Researcher: A leucine on one strand of our target, a HicB family protein from Paenibacillus, meets the starting minibinder through both its side chain and its backbone.

The target sequence is: MAVKHRIKCDGSEVMVREEEGSYILSIQASSNPLGFGSLLEAFPNQDEAVRAAEKFCMMLAVAKERGYYLENGYFVKPEKERIPVNVCLQQDELTEESWIIRLERV

The 71-residue binder starts as: SNEEMFQLINSNPPFLRFYVRLRRIMRARGEPPTEESQERIYEMLYLYLELDEAGFSEEEAMEIIKALYFQ

The predicted pose of the binder on its target:
């Protein structure tokens, strides 16, 4: 298992690692440096995983500005429906604009 | 709950591996990334947990789950 890519996202680190031909995207908070962090999703190739890592960084930053936090693979905000991260990351059509609309939906 | 299974995946390498294998199968079958398909994966992982507790190997559990969910 080898780390292929890593980026800093708002005080956390997002990593792409290869495991048995799959590319696993995970996030590790700076307060918990042990292990490989929390799963975001698995992808079939490195290019897809790296693009997803960059998309996740945008998603996280935008969501945090709007009062969401990340919990157990979901974006969470009081009085809002929880949003599963891995489903959104696998939607190729998700843009910053459509993401904002999803976050502001009642 | 899905939260409990998510924690199991993140703290137990065999469960992470099983999740990754299931996602690979679903992607190969062209199944869309939906909340319904994600719920189905959690159902399969809970079955894997039961099979693991009953003494089935990972490969035996995979064969059973593939027969039940993927034909």
């Amino acid at each position: 298992m080898a780390v292929k890519h890593r980026i800093k996202c708002d005080g956390s680190e997002v990593m792409v690692r290869e495991e048995e031909g799959s590319y696993i995207l995970s996030i590790q908070a700076s307060s918990n440096p042990l292990g490989f962090g929390s799963l975001l999703e698995a992808f079939p190739n490195q290019d897809e995983a790296v693009r997803a890592a960059e998309k996740f960084c945008m998603m996280l930053a935008v969501a945090k500005e709007r009062g969401y936090y990340l919990e157990n693979g979901y974006f969470v905000k009081p009085e809002k429906e929880r949003i599963p991260v891995n489903v959104c990351l696998q939607q190729d059509e998700l843009t910053e604009e459509s993401w904002i609309i999803r976050l502001e939906r009642v | 709950s899905n939260e409990e299974m998510f924690q199991l995946i993140n703290s137990n390498p065999p469960f992470l591996r099983f999740y990754v294998r299931l996602r690979r199968i679903m992607r190969a079958r062209g199944e869309p990334p939906t909340e319904e398909s994600q719920e189905r994966i959690y159902e399969m992982l809970y079955l894997y947990l039961e099979l693991d507790e009953a003494g089935f190997s990972e490969e035996e559990a995979m064969e059973i789950i593939k027969a039940l969910y993927f034909q």

Modeller: That is target Leu39. All structures and binding changes here are computed, not measured in a laboratory. Each trial swaps binder residues in the best design so far, the template, and is compared with it.

Researcher: Does p.Thr34Phe improve binding?

Modeller: No, a large regression is predicted. Binder Thr34, in a loop, only grazes target Val87, and with phenylalanine the binder cannot be placed reliably. So faint a contact does not explain the loss.

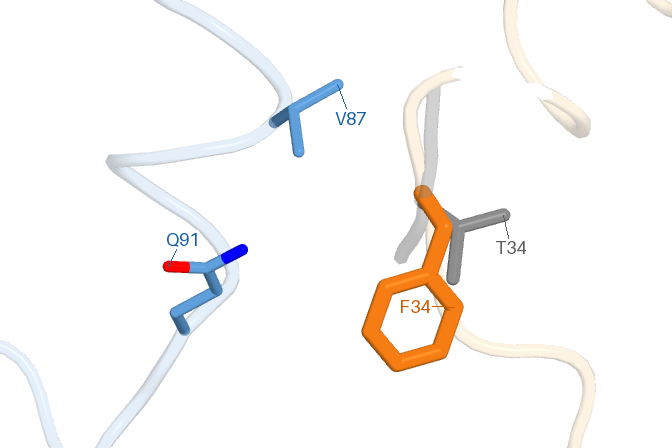
The p.Thr34Phe variant overlaid on the earlier pose near target Val87 and Gln91, with the old side chain gray, the new orange and target residues blue. Throughout, dashed lines are the polar contacts of just the one model drawn; some don't hold up in repeat predictions, and the text doesn't count them.

Researcher: Does p.Phe6Tyr sacrifice binding strength?

Modeller: No, predicted strength improves, and this becomes the template. The ring, on the binder's first helix, still rests against target Ser38, Asn72 and Gly73, while packing on Leu39 gives way to a hydrogen bond with its backbone. The added hydroxyl probably accounts for the gain, although binder Arg27 loses its salt bridge to target Glu48.

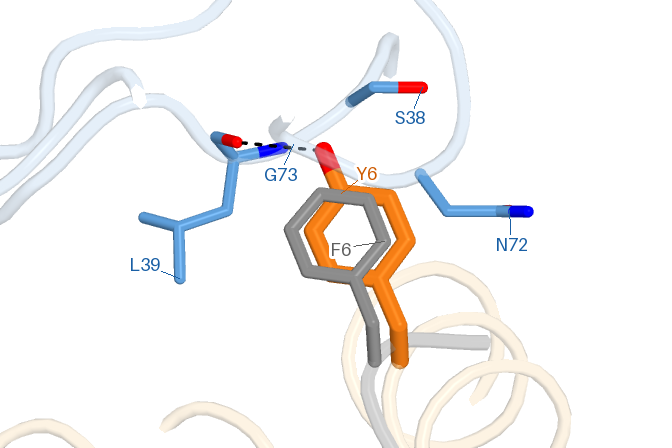
The p.Phe6Tyr swap beside target Ser38, Leu39, Asn72 and Gly73.

Researcher: How do p.Glu3Leu and p.Val20Phe together affect the thermodynamic favourability of binding?

Modeller: It drops sharply in the prediction. Binder Glu3, on the first helix, touches target Asn72, and binder Val20, on the second, meets target Ile24 and Ala42. The variant has no dependable binding arrangement, and neither swap can be blamed alone.

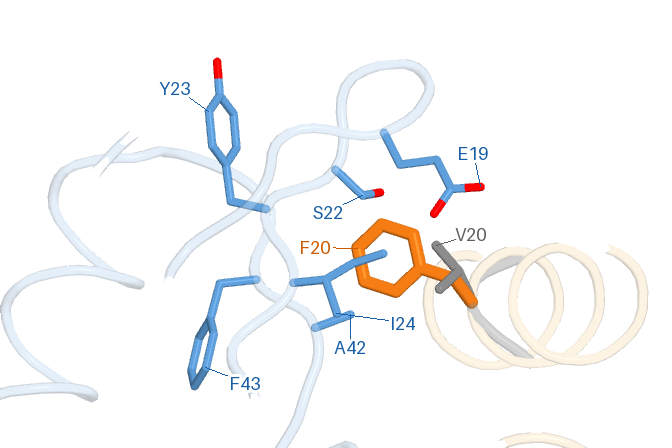
The p.Val20Phe swap overlaid on the earlier pose near target Ser22, Ile24 and Ala42.

Researcher: Is p.Glu3Asp with p.Tyr19Glu favourable or unfavourable?

Modeller: Strongly unfavourable, as modelled, with no trustworthy placement. Binder Tyr19, on the second helix, covers target Leu39 and hydrogen-bonds to target Glu41. Glutamate removes the ring and may repel that acid, though the swap at position 3 could contribute.

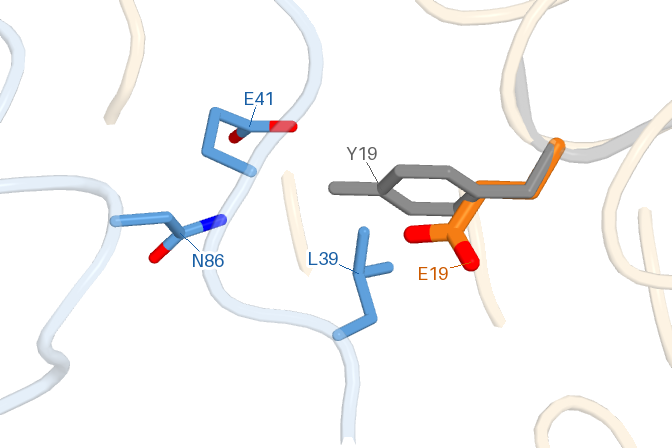
The p.Tyr19Glu swap overlaid on the earlier pose near target Leu39, Glu41 and Asn86.

Researcher: Is p.Glu3Lys with p.Arg27Lys an improvement?

Modeller: No, a predicted regression. Binder Arg27, on the second helix, bonds to the backbone of target Ala42 and lies against Pro44, whereas the shorter lysine only brushes the target. Binder Lys3 still touches target Asn72, but binder Gln7 loses its hydrogen bond there. Either swap could be responsible.

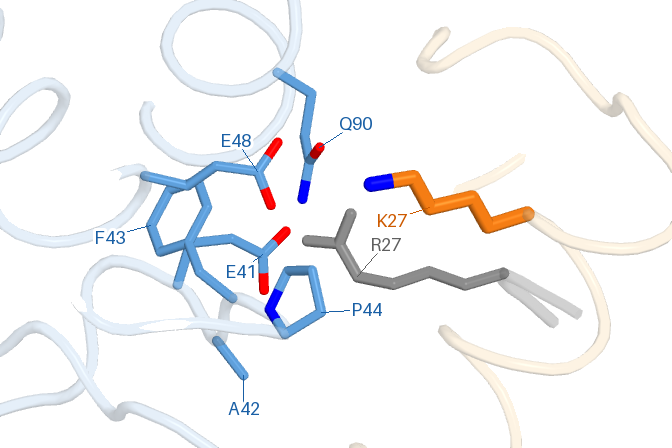
The p.Arg27Lys swap near target Ala42, Pro44 and Glu48.

Researcher: Does p.Pro33Phe sacrifice strength?

Modeller: No, computed strength improves greatly, giving a new template. The binder's loop proline touches target Val87 and Gln90, and phenylalanine also reaches Asn86, probably covering that helix more fully with its broad ring. Elsewhere, binder Arg23 gains packing with target Glu41 and a hydrogen bond to Gln90, while binder Arg27 meets target Phe43.

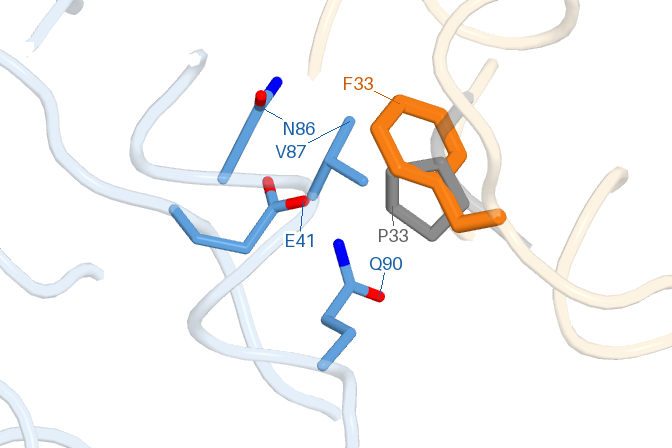
The p.Pro33Phe swap beside target Asn86, Val87 and Gln90.

Researcher: How does p.Arg27Leu affect the favourability of binding?

Modeller: It is predicted to fall steeply. Leucine keeps contact with target Pro44 but gives up Phe43 and the hydrogen bonds to Gln90 and the Ala42 backbone. A short, nonpolar side chain apparently cannot span this patch as arginine does.

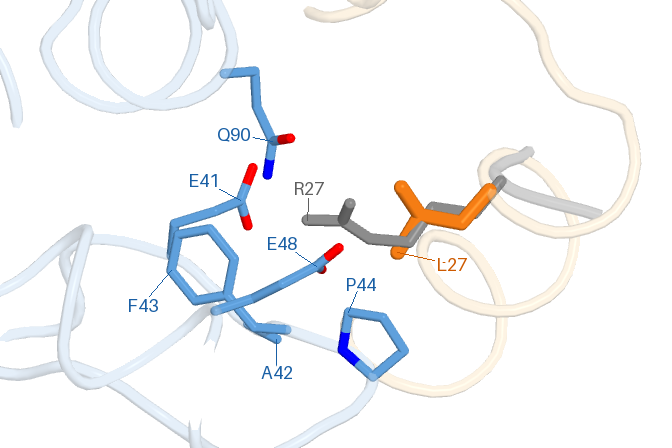
The p.Arg27Leu swap near target Ala42, Phe43, Pro44 and Gln90.

Researcher: Is p.Val20Leu favourable or unfavourable?

Modeller: Unfavourable in the prediction. Leucine keeps target Ile24 but trades Ala42 for Ser22, and binder Leu16 and Arg23 lose their packing on target Leu39 and Glu41, respectively. Its different shape may unsettle its neighbours on the helix.

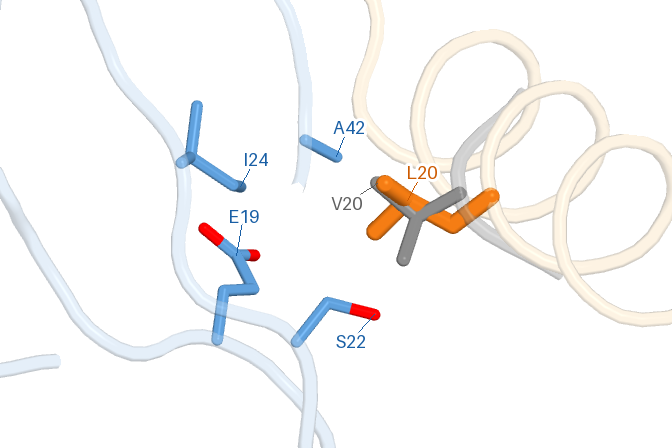
The p.Val20Leu swap beside target Ser22, Ile24 and Ala42.

Researcher: Does p.Tyr6Phe with p.Arg24Glu improve binding?

Modeller: No, it is modelled as a regression, and the binder shifts. Binder Phe6 lacks the hydroxyl that bonds to the backbone of target Leu39. On the second helix, binder Glu24 loses arginine's bond to the backbone of target Glu20 and sits against Pro44, close to the like charge of Glu48. Both changes plausibly hurt.

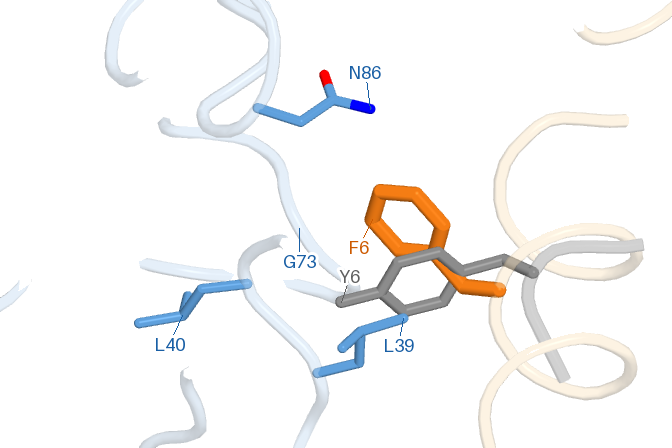
The p.Tyr6Phe swap near target Leu39 and Asn86, with the old binder overlaid on the new pose.

Researcher: Do p.Leu16Phe and p.Arg27Trp sacrifice strength?

Modeller: No, predicted strength is preserved, and the template stays. Binder Phe16, on the second helix, touches target Ile24 as well as Leu39. Binder Trp27 loses arginine's hydrogen bonds but spreads over target Ser22, Ala42, Phe43 and Pro44. Broader packing from either ring may offset the missing bonds.

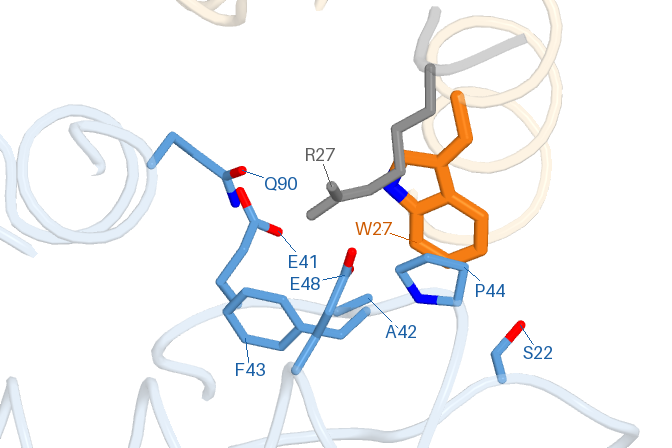
The p.Arg27Trp swap beside target Ser22, Ala42, Phe43 and Pro44.

Researcher: What does p.Phe33Tyr do to the favourability of binding?

Modeller: It goes down, as computed. The ring keeps target Gln90 but leaves Asn86 and Val87 for Glu41, and the contacts that binder Arg23 and Arg27 gain with phenylalanine disappear. The hydroxyl's need for a polar partner may pull the ring out of place.

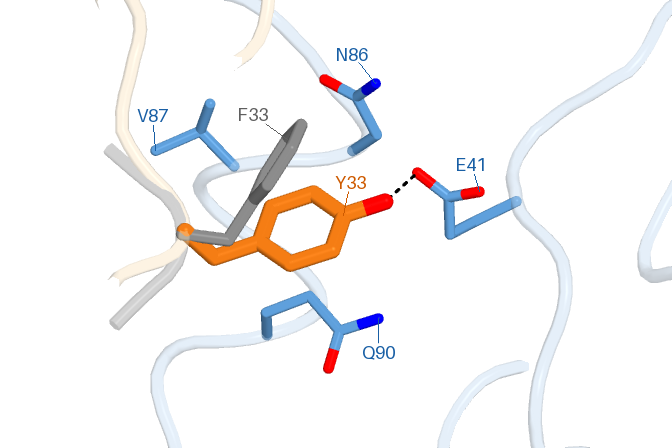
The p.Phe33Tyr swap near target Glu41, Asn86, Val87 and Gln90.

Researcher: Is p.Glu3Asp with p.Val20Ala favourable or unfavourable?

Modeller: Favourable by prediction, and both swaps enter the template. Binder Asp3 keeps glutamate's contact with target Asn72 and its salt bridge to Arg82. Binder Ala20 only skims the patch valine occupies, but binder Arg17 gains a salt bridge to target Glu19, and binder Tyr19 reaches target Ala42. The second helix may settle differently, although neither swap is tested alone.

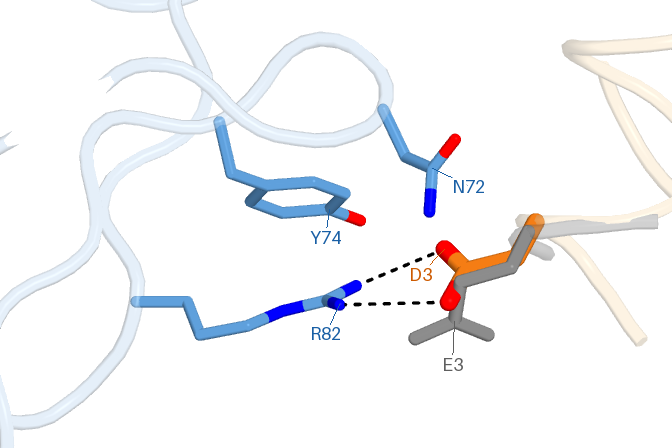
The p.Glu3Asp swap near target Asn72, Tyr74 and Arg82.

Researcher: Is p.Ser57Thr with p.Leu68Val an improvement?

Modeller: No, expected binding is neither better nor worse, so neither is kept. These binder positions, in a loop and the fourth helix, make no lasting contact with the target before or after.

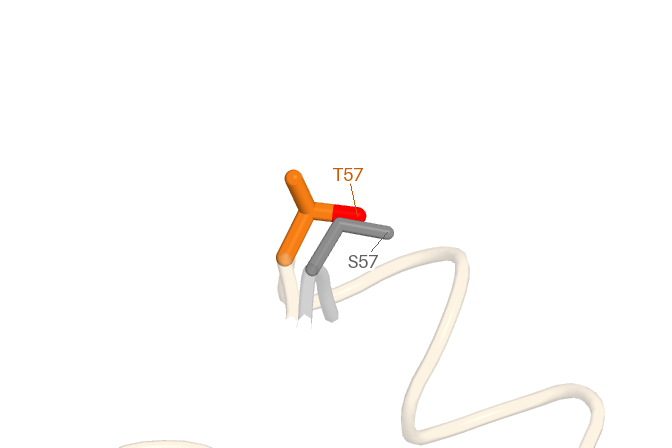
The p.Ser57Thr swap, with no target residue close enough to draw.

Researcher: Do p.Gln7Asn and p.Asn10Gln sacrifice strength?

Modeller: Yes, modelled strength is sacrificed. On the binder's first helix, either amide at position 7 only grazes target Asn72. Binder Gln10 keeps the bond to target Leu39's backbone, but both it and binder Tyr6 lose target Ser38, and binder Arg17 loses its salt bridge. The longer amide may fit less snugly, though the pairing leaves that uncertain.

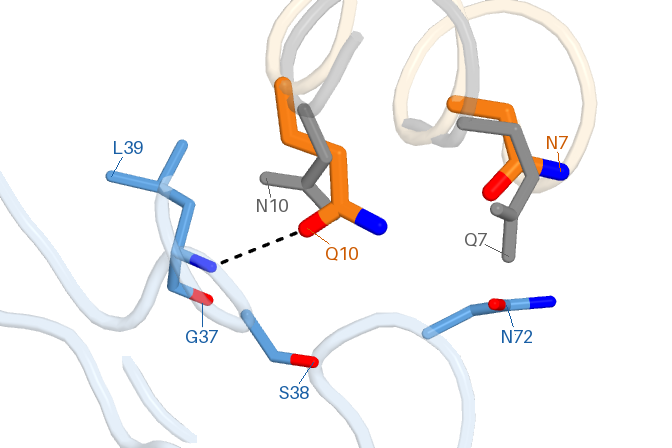
The p.Asn10Gln and p.Gln7Asn swaps near target Ser38, Leu39 and Asn72.

Researcher: How does p.Arg17Trp affect thermodynamic favourability?

Modeller: It is expected to go down. Tryptophan, on the binder's second helix, touches and hydrogen-bonds to target Glu19, but cannot form arginine's salt bridge. That suggests the positive charge matters here.

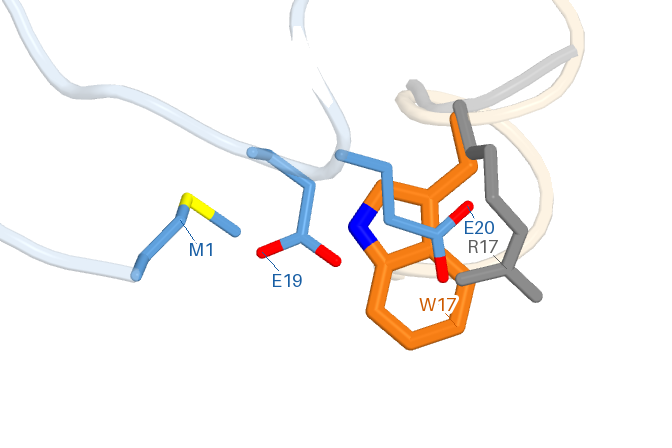
The p.Arg17Trp swap beside target Glu19 and Glu20.

Researcher: Is p.Ala20Tyr with p.Glu35Tyr favourable or unfavourable?

Modeller: Neither; the prediction looks neutral, and the template stays. Binder Tyr20 lies across target Glu19, Glu20, Ser22 and Ile24. On the third helix, binder Tyr35 removes a like charge near target Glu81, keeps Pro84 and Val87, and bonds to Arg102. Contacts lost by binder Leu16, Arg17 and Tyr19 may cancel these gains.

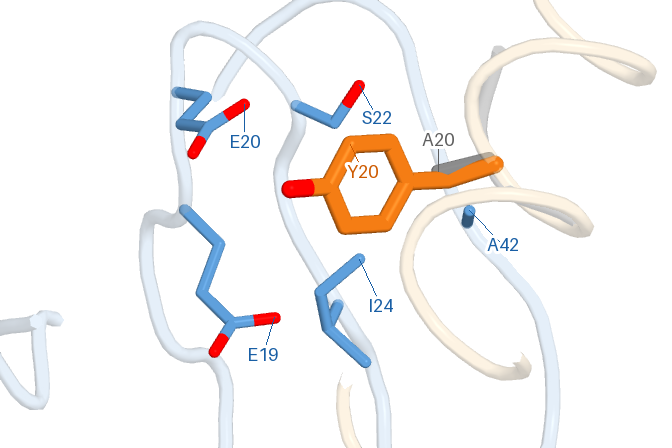
The p.Ala20Tyr swap beside target Glu19, Glu20, Ser22 and Ile24.

Researcher: Does p.Met62Phe improve binding?

Modeller: No, predicted binding is about the same, and the swap is not kept. Despite some added packing elsewhere, neither side chain at this position on the binder's fourth helix consistently reaches the target.

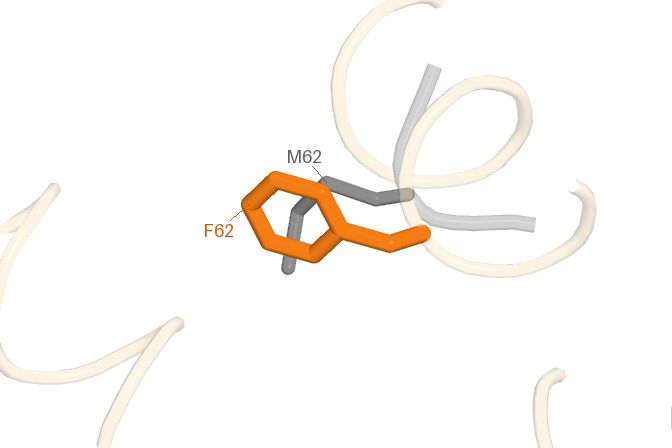
The p.Met62Phe swap, with no target residue near enough to show.

Researcher: Which design is best overall?

Modeller: The one carrying p.Glu3Asp, p.Phe6Tyr, p.Val20Ala and p.Pro33Phe. It is predicted to bind far better than the start, with a confidently modelled interface.

Its sequence is: SNDEMYQLINSNPPFLRFYARLRRIMRARGEPFTEESQERIYEMLYLYLELDEAGFSEEEAMEIIKALYFQ

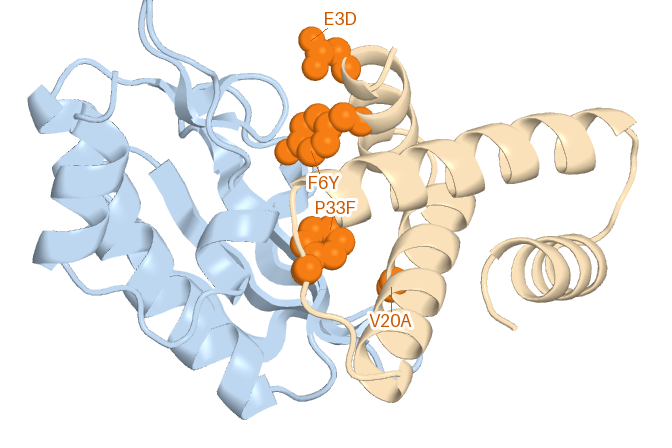
The final complex, with the target pale blue, the binder pale orange and side chains that differ from the start as orange spheres.

Researcher: What does this target want from a binder?

Modeller: The predictions most clearly favour two particular aromatics: binder Tyr6, whose hydroxyl can reach the backbone of target Leu39, and binder Phe33, whose plain ring covers target Asn86, Val87 and Gln90. They also favour complementary charges, with binder Asp3, Arg17 and Arg23 facing target Arg82, Glu19 and Glu41, respectively. Binder Asn10, Tyr19 and Arg24 supply hydrogen bonds, and binder position 27 appears to need a far-reaching side chain such as arginine. Alanine suits position 20, though tyrosine is tolerated in a paired swap, so size alone is no guide.

On the binder, the predictions argue against leucine at 20 or 27, tyrosine at 33, tryptophan at 17 and phenylalanine at 34. Less certainly, since those swaps come paired with others, they discourage glutamate at 19 or 24, close to the target's own acids.